Tuning an antibody against CutA

The target is the divalent-cation tolerance protein CutA, from the Bacteroidota/Chlorobiota group: MEKNQDLQIVFVTTNHYENASMMARNIISEQLAACCSVVPNVTSFYNWEEKLIENNEYMMIIKTTAEKLNDLENRIQQLHEYEIPEIIAIPASSVSLSYLNWMNRVLPSNDNNL

The starting antibody Fv, with heavy and light chains each numbered sequentially, is: VH: EVQLVESGGGLIQPGGSLRLSCAASGLDPRSRRMSWVRQAPGKGLEWVSVIINERKTYYADSVKGRFTISRDNSKNTLYLQMNSLRAEDTAVYYCARLIGVPDSWGQGTLVTVSS VL: DIQMTQSPSSLSASVGDRVTITCQASQDVLFVFNWYQQKPGKAPKLLIYDASKLKTGVPSRFSGSGSGTDFTFTISSLQPEDIATYYCQQYSYFPYTFGQGTRLEIK

A model of the two together, with the target as the first chain:
């Protein structure tokens, strides 16, 4: 396992598979993310407009780099159907070398050649 | 299912103002993004405006500075305030959800701008 | 602004014919792209979303393909009820834009 300073895992939820799928196809195509997984059947509990909401949702698990985070967020905000989409990034502490190498190949930046 | 009904269209003189309404039902309260789309008689569809939330609104260049999109979430109602109306604003105005599925369109309301 | 150019602007075909309509975007819009059907006096109906995905309840004779700047809409076997105007639309970037429409008629 390699210590990682750059890999980001981004969580996004949405209400329909079709919206998640559309966002995933587009962010991968734009090279804003290397991979996006969509997890169905997520039950979400939260307060919205002073009501407790219990809803079935879809969770997107997006793998990208810190360099891409701002552009990724902006694009998800543009494409997402929610007024206030959940977009949360966490750094990966370690990653396997082969996966990291693959990510760097599919998600090049000016600095990836170093 | 999302149901949309427009109202407030009518005949107005150039330079006048008009406010359109779109009553919505079945909206997900987290997802109230809505657009206005217009269609001049015998012509194609033209996107006019979208409201994502109270701080994020976007407009077609043809209406910027003259039209204002807003909403009242307590009434589930979308508005289009149209000022400084011109003959080329004559159209059927639809409220619509334009991002993939689920889609929804109202029946449209006619705005006629003529002397 | 992204210009969406449909071809042809009008089309006449016989029942059972394969019909193809194209749409070209002036900039890359990826897959953020829809096809609509509009019958006279009615609001548009979504047929194809995300460039190629068929909306639930839409007959399988309708299909879409393409990405980026070049998109194709196909009716594999034209039916009488398919008389309509068809519009492409991008929503990749603001302002959202529609093609000018393709009027489809039966010979």
């Amino acid at each position: 396992m390699e210590k990682n300073q750059d890999l980001q895992i981004v969580f996004v939820t949405t209400n329909h598979y079709e919206n998640a799928s559309m966002m995933a196809r587009n962010i991968i195509s734009e090279q804003l993310a290397a991979c996006c997984s969509v997890v169905p059947n997520v039950t979400s509990f939260y307060n919205w407009e002073e009501k407790l909401i219990e809803n079935n949702e879809y969770m997107m698990i997006i793998k990208t780099t810190a360099e891409k985070l701002n552009d990724l967020e902006n694009r998800i905000q543009q494409l997402h159907e929610y007024e206030i989409p959940e977009i949360i990034a966490i750094p990966a502490s370690s990653v396997s070398l082969s996966y990291l190498n693959w990510m760097n190949r599919v998600l090049p930046s000016n600095d990836n050649n170093l | 299912e999302v149901q949309l009904v427009e109202s407030g269209g009518g005949l107005i003189q150039p330079g006048g103002s008009l406010r359109l309404s779109c009553a919505a039902s079945g909206l997900d309260p987290r997802s109230r993004r809505m657009s206005w789309v217009r269609q001049a008689p015998g012509k194609g569809l033209e996107w006019v405006s979208v409201i994502i939330n109270e701080r994020k609104t976007y407009y077609a260049d043809s209406v910027k500075g003259r039209f204002t999109i807003s909403r009242d979430n307590s009434k589930n109602t979308l508005y289009l305030q149209m000022n400084s109306l011109r003959a080329e604003d004559t159209a059927v105005y639809y409220c619509a959800r334009l991002i993939g599925v689920p889609d929804s369109w109202g029946q449209g309301t006619l705005v006629t701008v003529s002397s | 602004d992204i210009q969406m150019t449909q071809s042809p602007s009008s089309l006449s075909a016989s029942v059972g014919d394969r019909v193809t309509i194209t749409c070209q975007a002036s900039q890359d819009v990826l897959f953020v792209f829809n096809w609509y059907q509009q019958k006279p006096g009615k609001a548009p109906k979504l047929l194809i979303y995300d460039a190629s995905k068929l909306k639930t309840g839409v007959p399988s004779r309708f299909s879409g393909s393409g990405s980026g700047t070049d998109f194709t809409f196909t009716i594999s076997s034209l039916q009488p009820e398919d008389i309509a105007t068809y519009y492409c639309q991008q929503y990749s970037y603001f302002p959202y834009t529609f093609g000018q429409g393709t009027r489809l008629e039966i010979k």

Every structure and outcome here comes from computer predictions of the interface, not from measurement.

Does heavy S31→N/light Y93→E compromise binding? Yes, predicted binding is weaker, so the starting design stays as the incumbent, the best so far. Heavy S31 hydrogen-bonds to both the backbone and side chain of target E81, a fit that the longer asparagine may spoil. Light Y93 only grazes target R75 and Q78. The mutant cannot be placed reliably on the target, and neither substitution can be singled out.

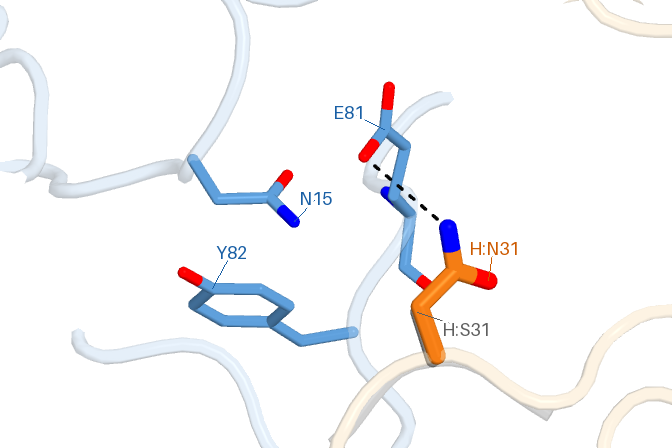
Heavy S31→N beside target N15, E81 and Y82, with the old side chain gray, the new one orange and target residues blue. These views use one predicted model apiece and draw its polar contacts as dashes; the discussion ignores those that don't recur across predictions.

How does heavy I52→N/light F31→S rate as a modification? Very harmful, the prediction says. Heavy I52 hardly reaches target E83, whereas light F31 lies against target R25 and N26 and makes a backbone hydrogen bond to N26. Losing that broad aromatic surface is a plausible cause, though the substitutions come together and the mutant's pose is uncertain.

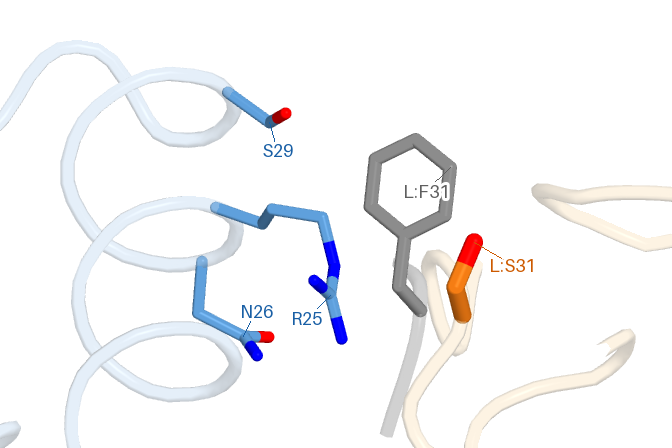
Light F31→S with target R25, N26 and S29.

Is the heavy S31→N/heavy R33→D mutant a better binder than the incumbent? No, it is predicted to be far poorer, with no dependable pose. Heavy R33 donates hydrogen bonds to the backbone of target Q78 and H80. Aspartate cannot do that, and it would bring negative charge near target E81, which may compound any cost of changing heavy S31.

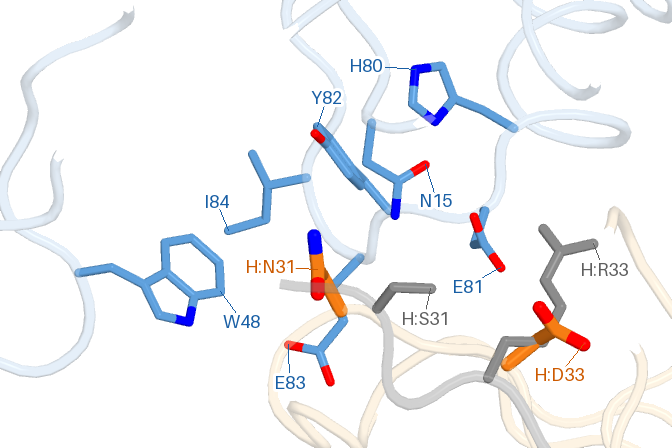
Heavy S31→N/heavy R33→D, overlaid on the incumbent's pose, with target W48, H80, E81, Y82 and E83.

Does light Y91→N/light S92→P weaken binding? In the model, yes. Light Y91 only brushes target M22, but light S92 hydrogen-bonds to target R75 through both backbone and side chain. Proline removes the hydroxyl and constrains the backbone, so it may disturb this arrangement, although the mutant's placement is too uncertain to tell.

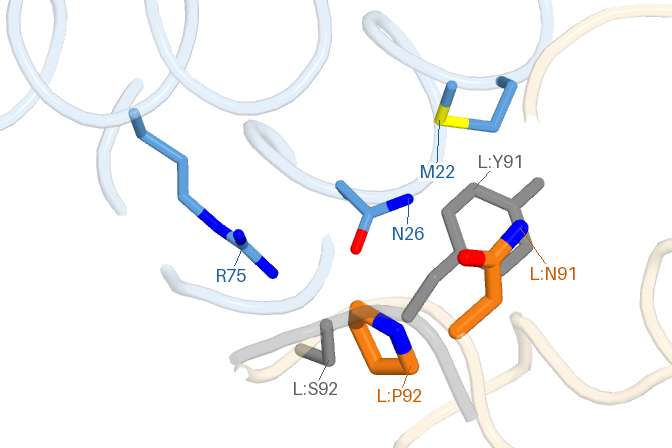
Light Y91→N/light S92→P with target M22, N26 and R75.

What is the verdict on heavy R33→K? Most likely neutral for predicted binding, so arginine stays. Lysine keeps the hydrogen bond to the backbone of target H80, trades the one to Q78 for Q77, and rests against E81. One long, positive donor apparently stands in for another.

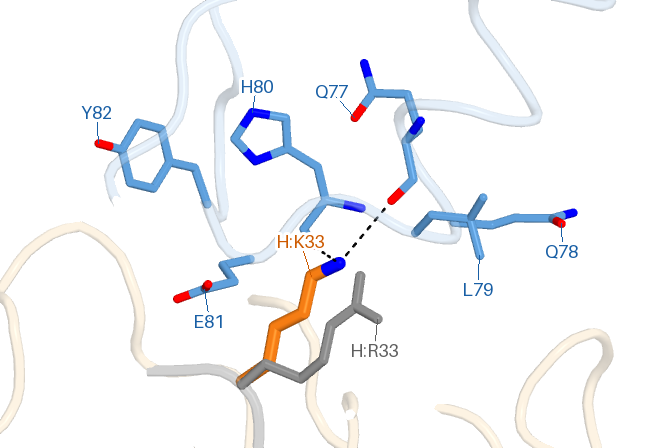
Heavy R33→K with target Q77 through Y82.

Does the light Y93→R mutant bind better than the incumbent? No, it is expected to bind less well. The tyrosine makes only glancing contact with target R75 and Q78, and the mutant has no trustworthy pose, so contacts explain little. Repulsion from target R75 is conceivable, but would not account for the earlier mutant carrying glutamate here.

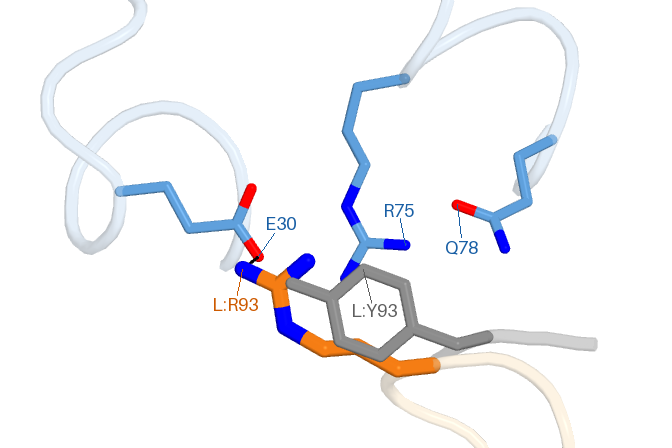
Light Y93→R with target E30, R75 and Q78.

Is binding compromised by light K53→R? No, predicted binding is intact but no better, and lysine stays. Light K53 hydrogen-bonds to target S21 and leans on target R25 despite their like charges. Arginine loses both contacts while remaining near R25, which suggests that they contribute little.

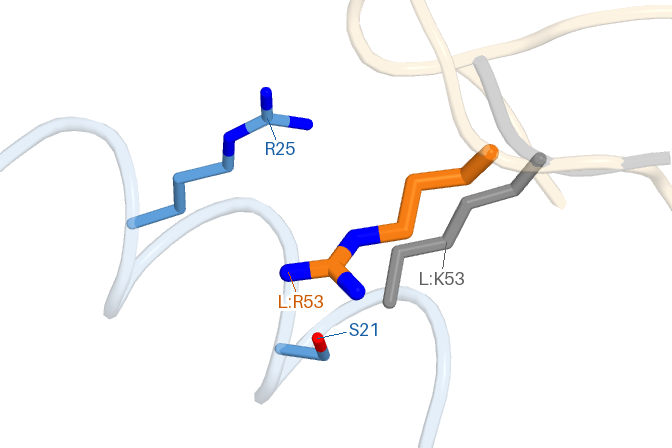
Light K53→R with target S21 and R25.

How should we rate heavy R33→H? Harmful to modelled binding, most likely. No reliable pose emerges, but the series at this position is instructive. Arginine and lysine both reach the target backbone around H80, while histidine, shorter and mostly uncharged, probably cannot serve those carbonyls as well.

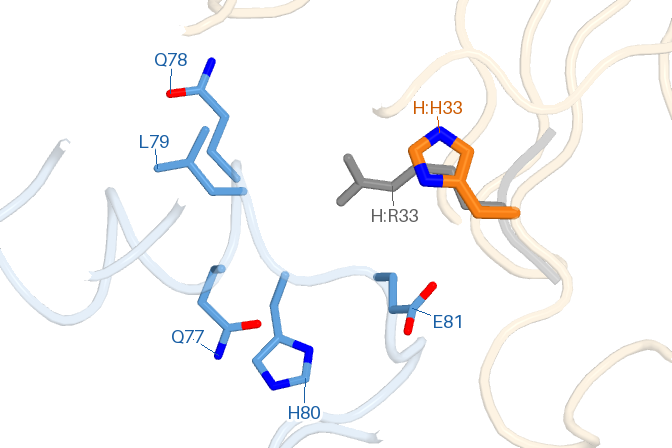
Heavy R33→H with target Q77 through E81.

Is the light L30→W mutant a better binder than the incumbent? Yes, it is predicted to be better, and it becomes the new incumbent. Leucine sits against target N26 and E30, while tryptophan covers S29 and E30. Nearby, light F31 gains contact with target S29 and light S52 gains a hydrogen bond to target R25, though light D50 stops packing against R25. The larger ring seems to settle the light chain more favorably along this helix.

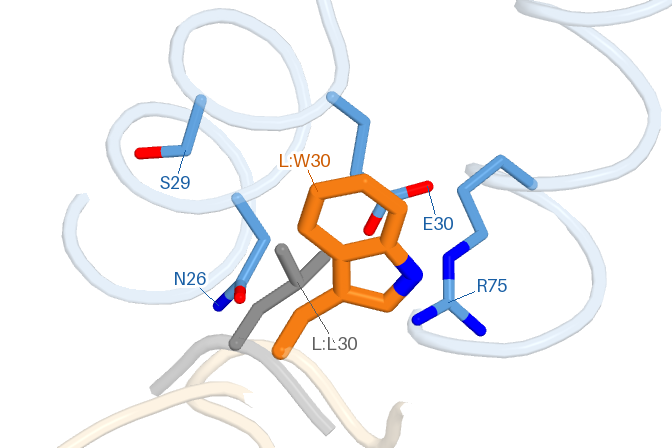
Light L30→W with target N26, S29, E30 and R75.

Does heavy R30→T/light D50→R compromise binding? Yes, severely, according to the prediction. Heavy R30 nestles among target Y46, W48, N55 and Y82, hydrogen-bonds to both tyrosines and forms a salt bridge with E57. Threonine is probably too short for that job. Light D50 pairs with target R25, so arginine there would turn attraction into repulsion. Either change could explain why the mutant finds no convincing pose.

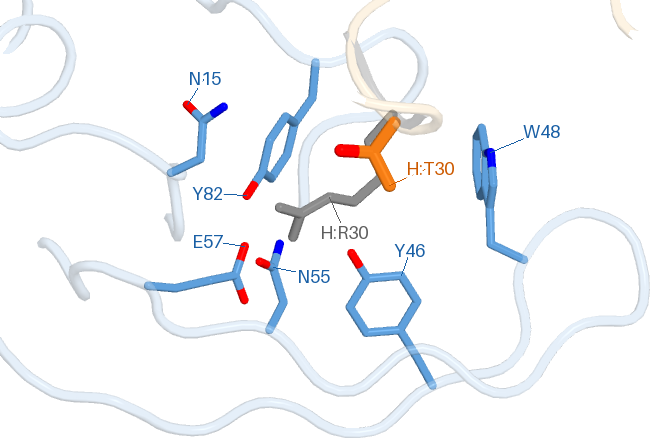
Heavy R30→T with target N15, Y46, W48, N55, E57 and Y82.

How does heavy S31→K/light S52→D rate? Neutral in the model, and it is not carried forward. Heavy K31 replaces serine's hydrogen bonds to target E81 with a salt bridge and also reaches target N15 and Y82. Light D52 turns a hydrogen bond with target R25 into a salt bridge. However, heavy R30 and R97 lose their salt bridges to target E57 and E81 respectively, so gains and losses may cancel.

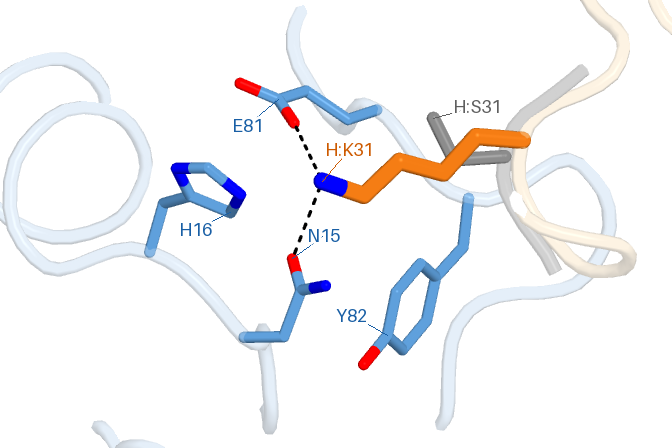
Heavy S31→K with target N15, H16, E81 and Y82.

Does heavy I99→S/light Y93→Q make a better binder than the incumbent? No, the two are predicted to be on par, and the incumbent stays. The smaller polar side chains give up the packing of heavy I99 against target E81 and of light Y93 against target R75. Heavy P102 also leaves target H16. A new backbone hydrogen bond from heavy V101 to target N19 may offer some compensation.

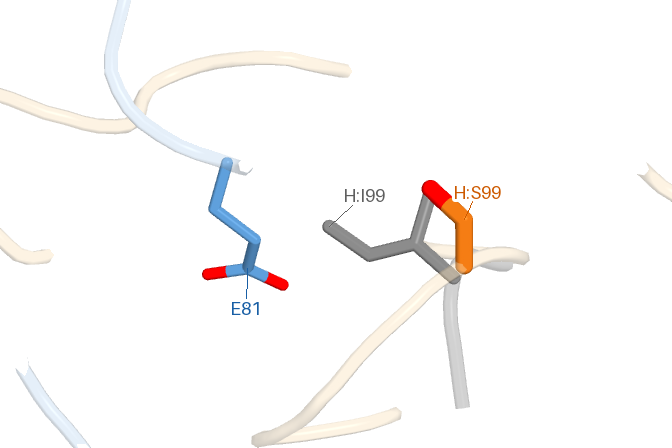
Heavy I99→S with target E81.

Does binding suffer with heavy R97→H/light S92→D? Yes, computed binding is weaker. Light D92 exchanges serine's hydrogen bonds to target R75 for a salt bridge and adds a backbone hydrogen bond to target Q78. But heavy H97 loses arginine's salt bridge to target E81, and packing thins at heavy R30, light V32 and light Y93. The new charge pair apparently cannot cover those losses.

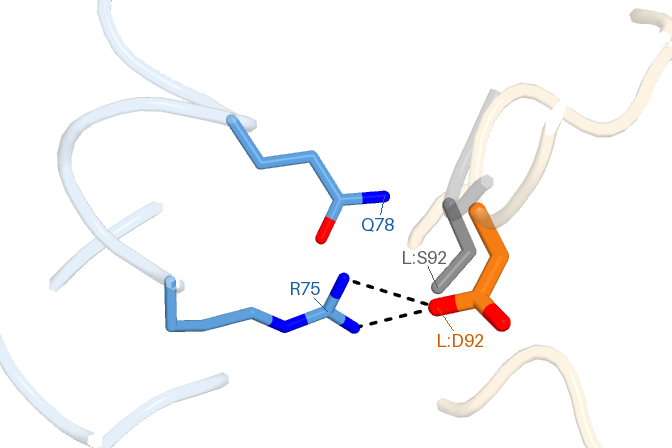
Light S92→D with target R75 and Q78.

What should we make of heavy P29→F/heavy R97→Y? It is predicted to be very harmful. Heavy P29 makes a backbone hydrogen bond to target W48, and its rigid ring may shape the loop that presents heavy R30. Tyrosine at heavy 97 removes the charge that pairs with target E81. With the mutant's pose unresolved, the blame cannot be divided.

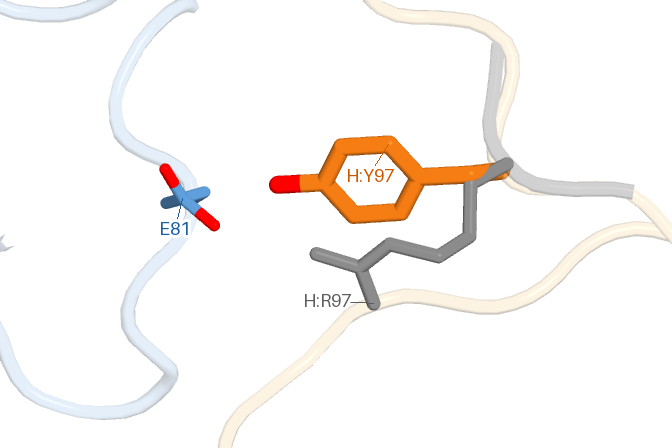
Heavy R97→Y, overlaid on the incumbent's pose, with target E81.

Is the heavy V101→Y/light S52→D mutant a better binder than the incumbent? Yes, the model favors it, and both substitutions are carried forward. Tyrosine lies against target E18 as valine did, with more surface to offer. Light D52 again swaps a hydrogen bond for a salt bridge to target R25, and light V32 gains contact with target M22. The same aspartate appeared in a neutral pair earlier, and neither substitution is tested alone, so the credit belongs to the combination.

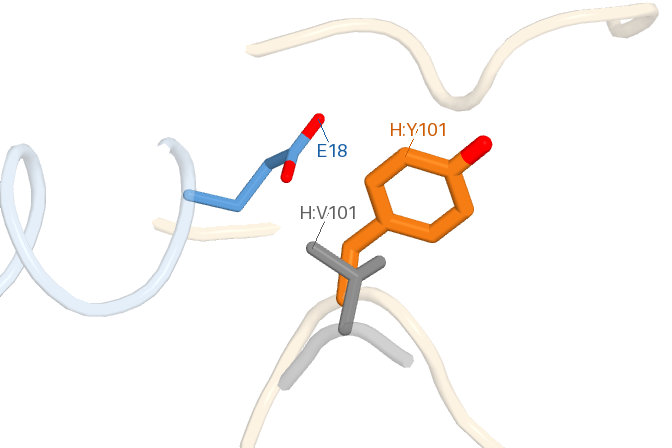
Heavy V101→Y with target E18.

Does light F31→I/light Y49→F compromise binding? Yes, predicted binding falls. Light I31 touches target M22, R25 and N26 but lacks the earlier backbone hydrogen bond to N26, while light F49 still meets target E18. Hydrogen bonds from the light D50 backbone to target R25 and from light K53 to target S21 also vanish. Heavy Y101 and light Y91 gain contacts, but these seem not to make up for the altered fit along the helix.

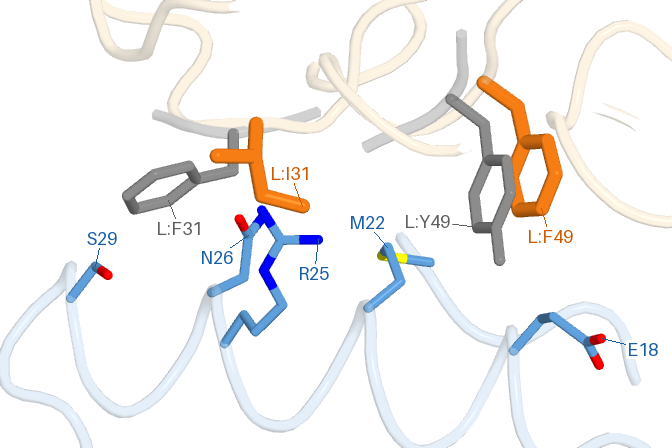
Light F31→I/light Y49→F with target E18, M22, R25, N26 and S29.

How does heavy I99→K/heavy P102→S rate? Most likely beneficial for predicted binding, and this mutant becomes the incumbent. Lysine preserves isoleucine's packing against target E81 and adds hydrogen bonds to the backbone of Q78 and L79, at a helix end where carbonyls generally welcome positive charge. Serine trades proline's contact with target H16 for a hydrogen bond to E81, and heavy Y101 takes over at H16. Together these gains appear to outweigh packing lost at heavy N53, light V32 and light Y49.

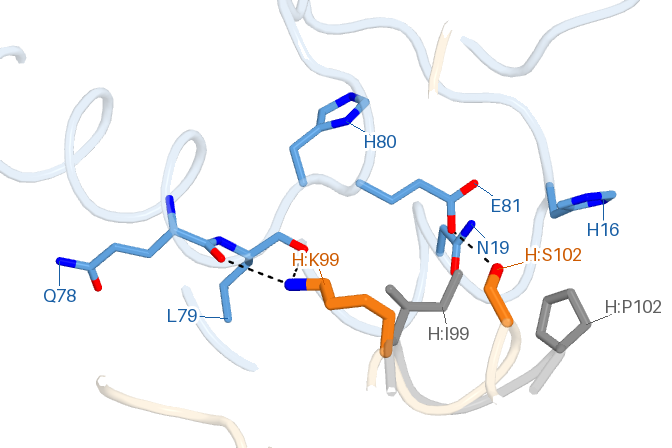
Heavy I99→K/heavy P102→S with target H16, N19 and Q78 through E81.

Does the heavy K99→Q/light W30→R mutant bind better than the incumbent? No, it is predicted to be far poorer. Glutamine loses lysine's charge and its hydrogen bonds to the target backbone, and only skims target L79 and E81. Light R30 still lies against target S29 and E30, but light F31 loses its packing with target N26. The contact changes point toward heavy 99, though removing the tryptophan may matter too.

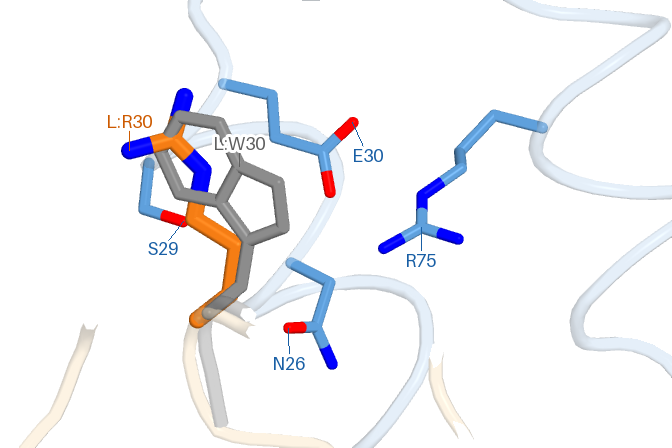
Light W30→R with target N26, S29, E30 and R75.

The best design overall carries heavy I99→K/heavy V101→Y/heavy P102→S/light L30→W/light S52→D. Its interface is modelled with confidence, and it is predicted to bind far better than the start.

Its sequence is: VH: EVQLVESGGGLIQPGGSLRLSCAASGLDPRSRRMSWVRQAPGKGLEWVSVIINERKTYYADSVKGRFTISRDNSKNTLYLQMNSLRAEDTAVYYCARLKGYSDSWGQGTLVTVSS VL: DIQMTQSPSSLSASVGDRVTITCQASQDVWFVFNWYQQKPGKAPKLLIYDADKLKTGVPSRFSGSGSGTDFTFTISSLQPEDIATYYCQQYSYFPYTFGQGTRLEIK

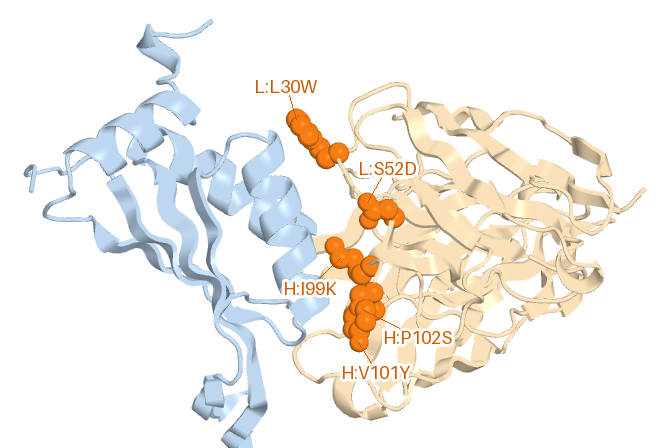
The whole final complex, with the target pale blue, the binder pale orange and side chains that differ from the start as orange spheres.

On the heavy chain, the predictions favor positive charges and hydrogen-bond donors facing the target's acidic loop around E81. That means long cationic side chains at heavy 33 and 99 to reach the target backbone, arginine at heavy 97 to pair with E81, and serines at heavy 31 and 102 to hydrogen-bond with it. Heavy R30 appears to anchor the binder among target Y46, W48 and Y82, while heavy Y101 covers target H16 and E18.

On the light chain, they favor aromatic rings at 30 and 31 against the target helix from R25 to E30, aspartates at light 50 and 52 beside target R25, and a hydrogen-bonding residue at light 92 for target R75. They argue against shortening or neutralizing the heavy chain's interface cations, reversing the charge at light 50, removing the ring at light 31, or placing proline at light 92 or arginine at light 93. Most of these preferences are inferred from paired substitutions, with the most direct evidence at heavy 33, light 30 and light 93.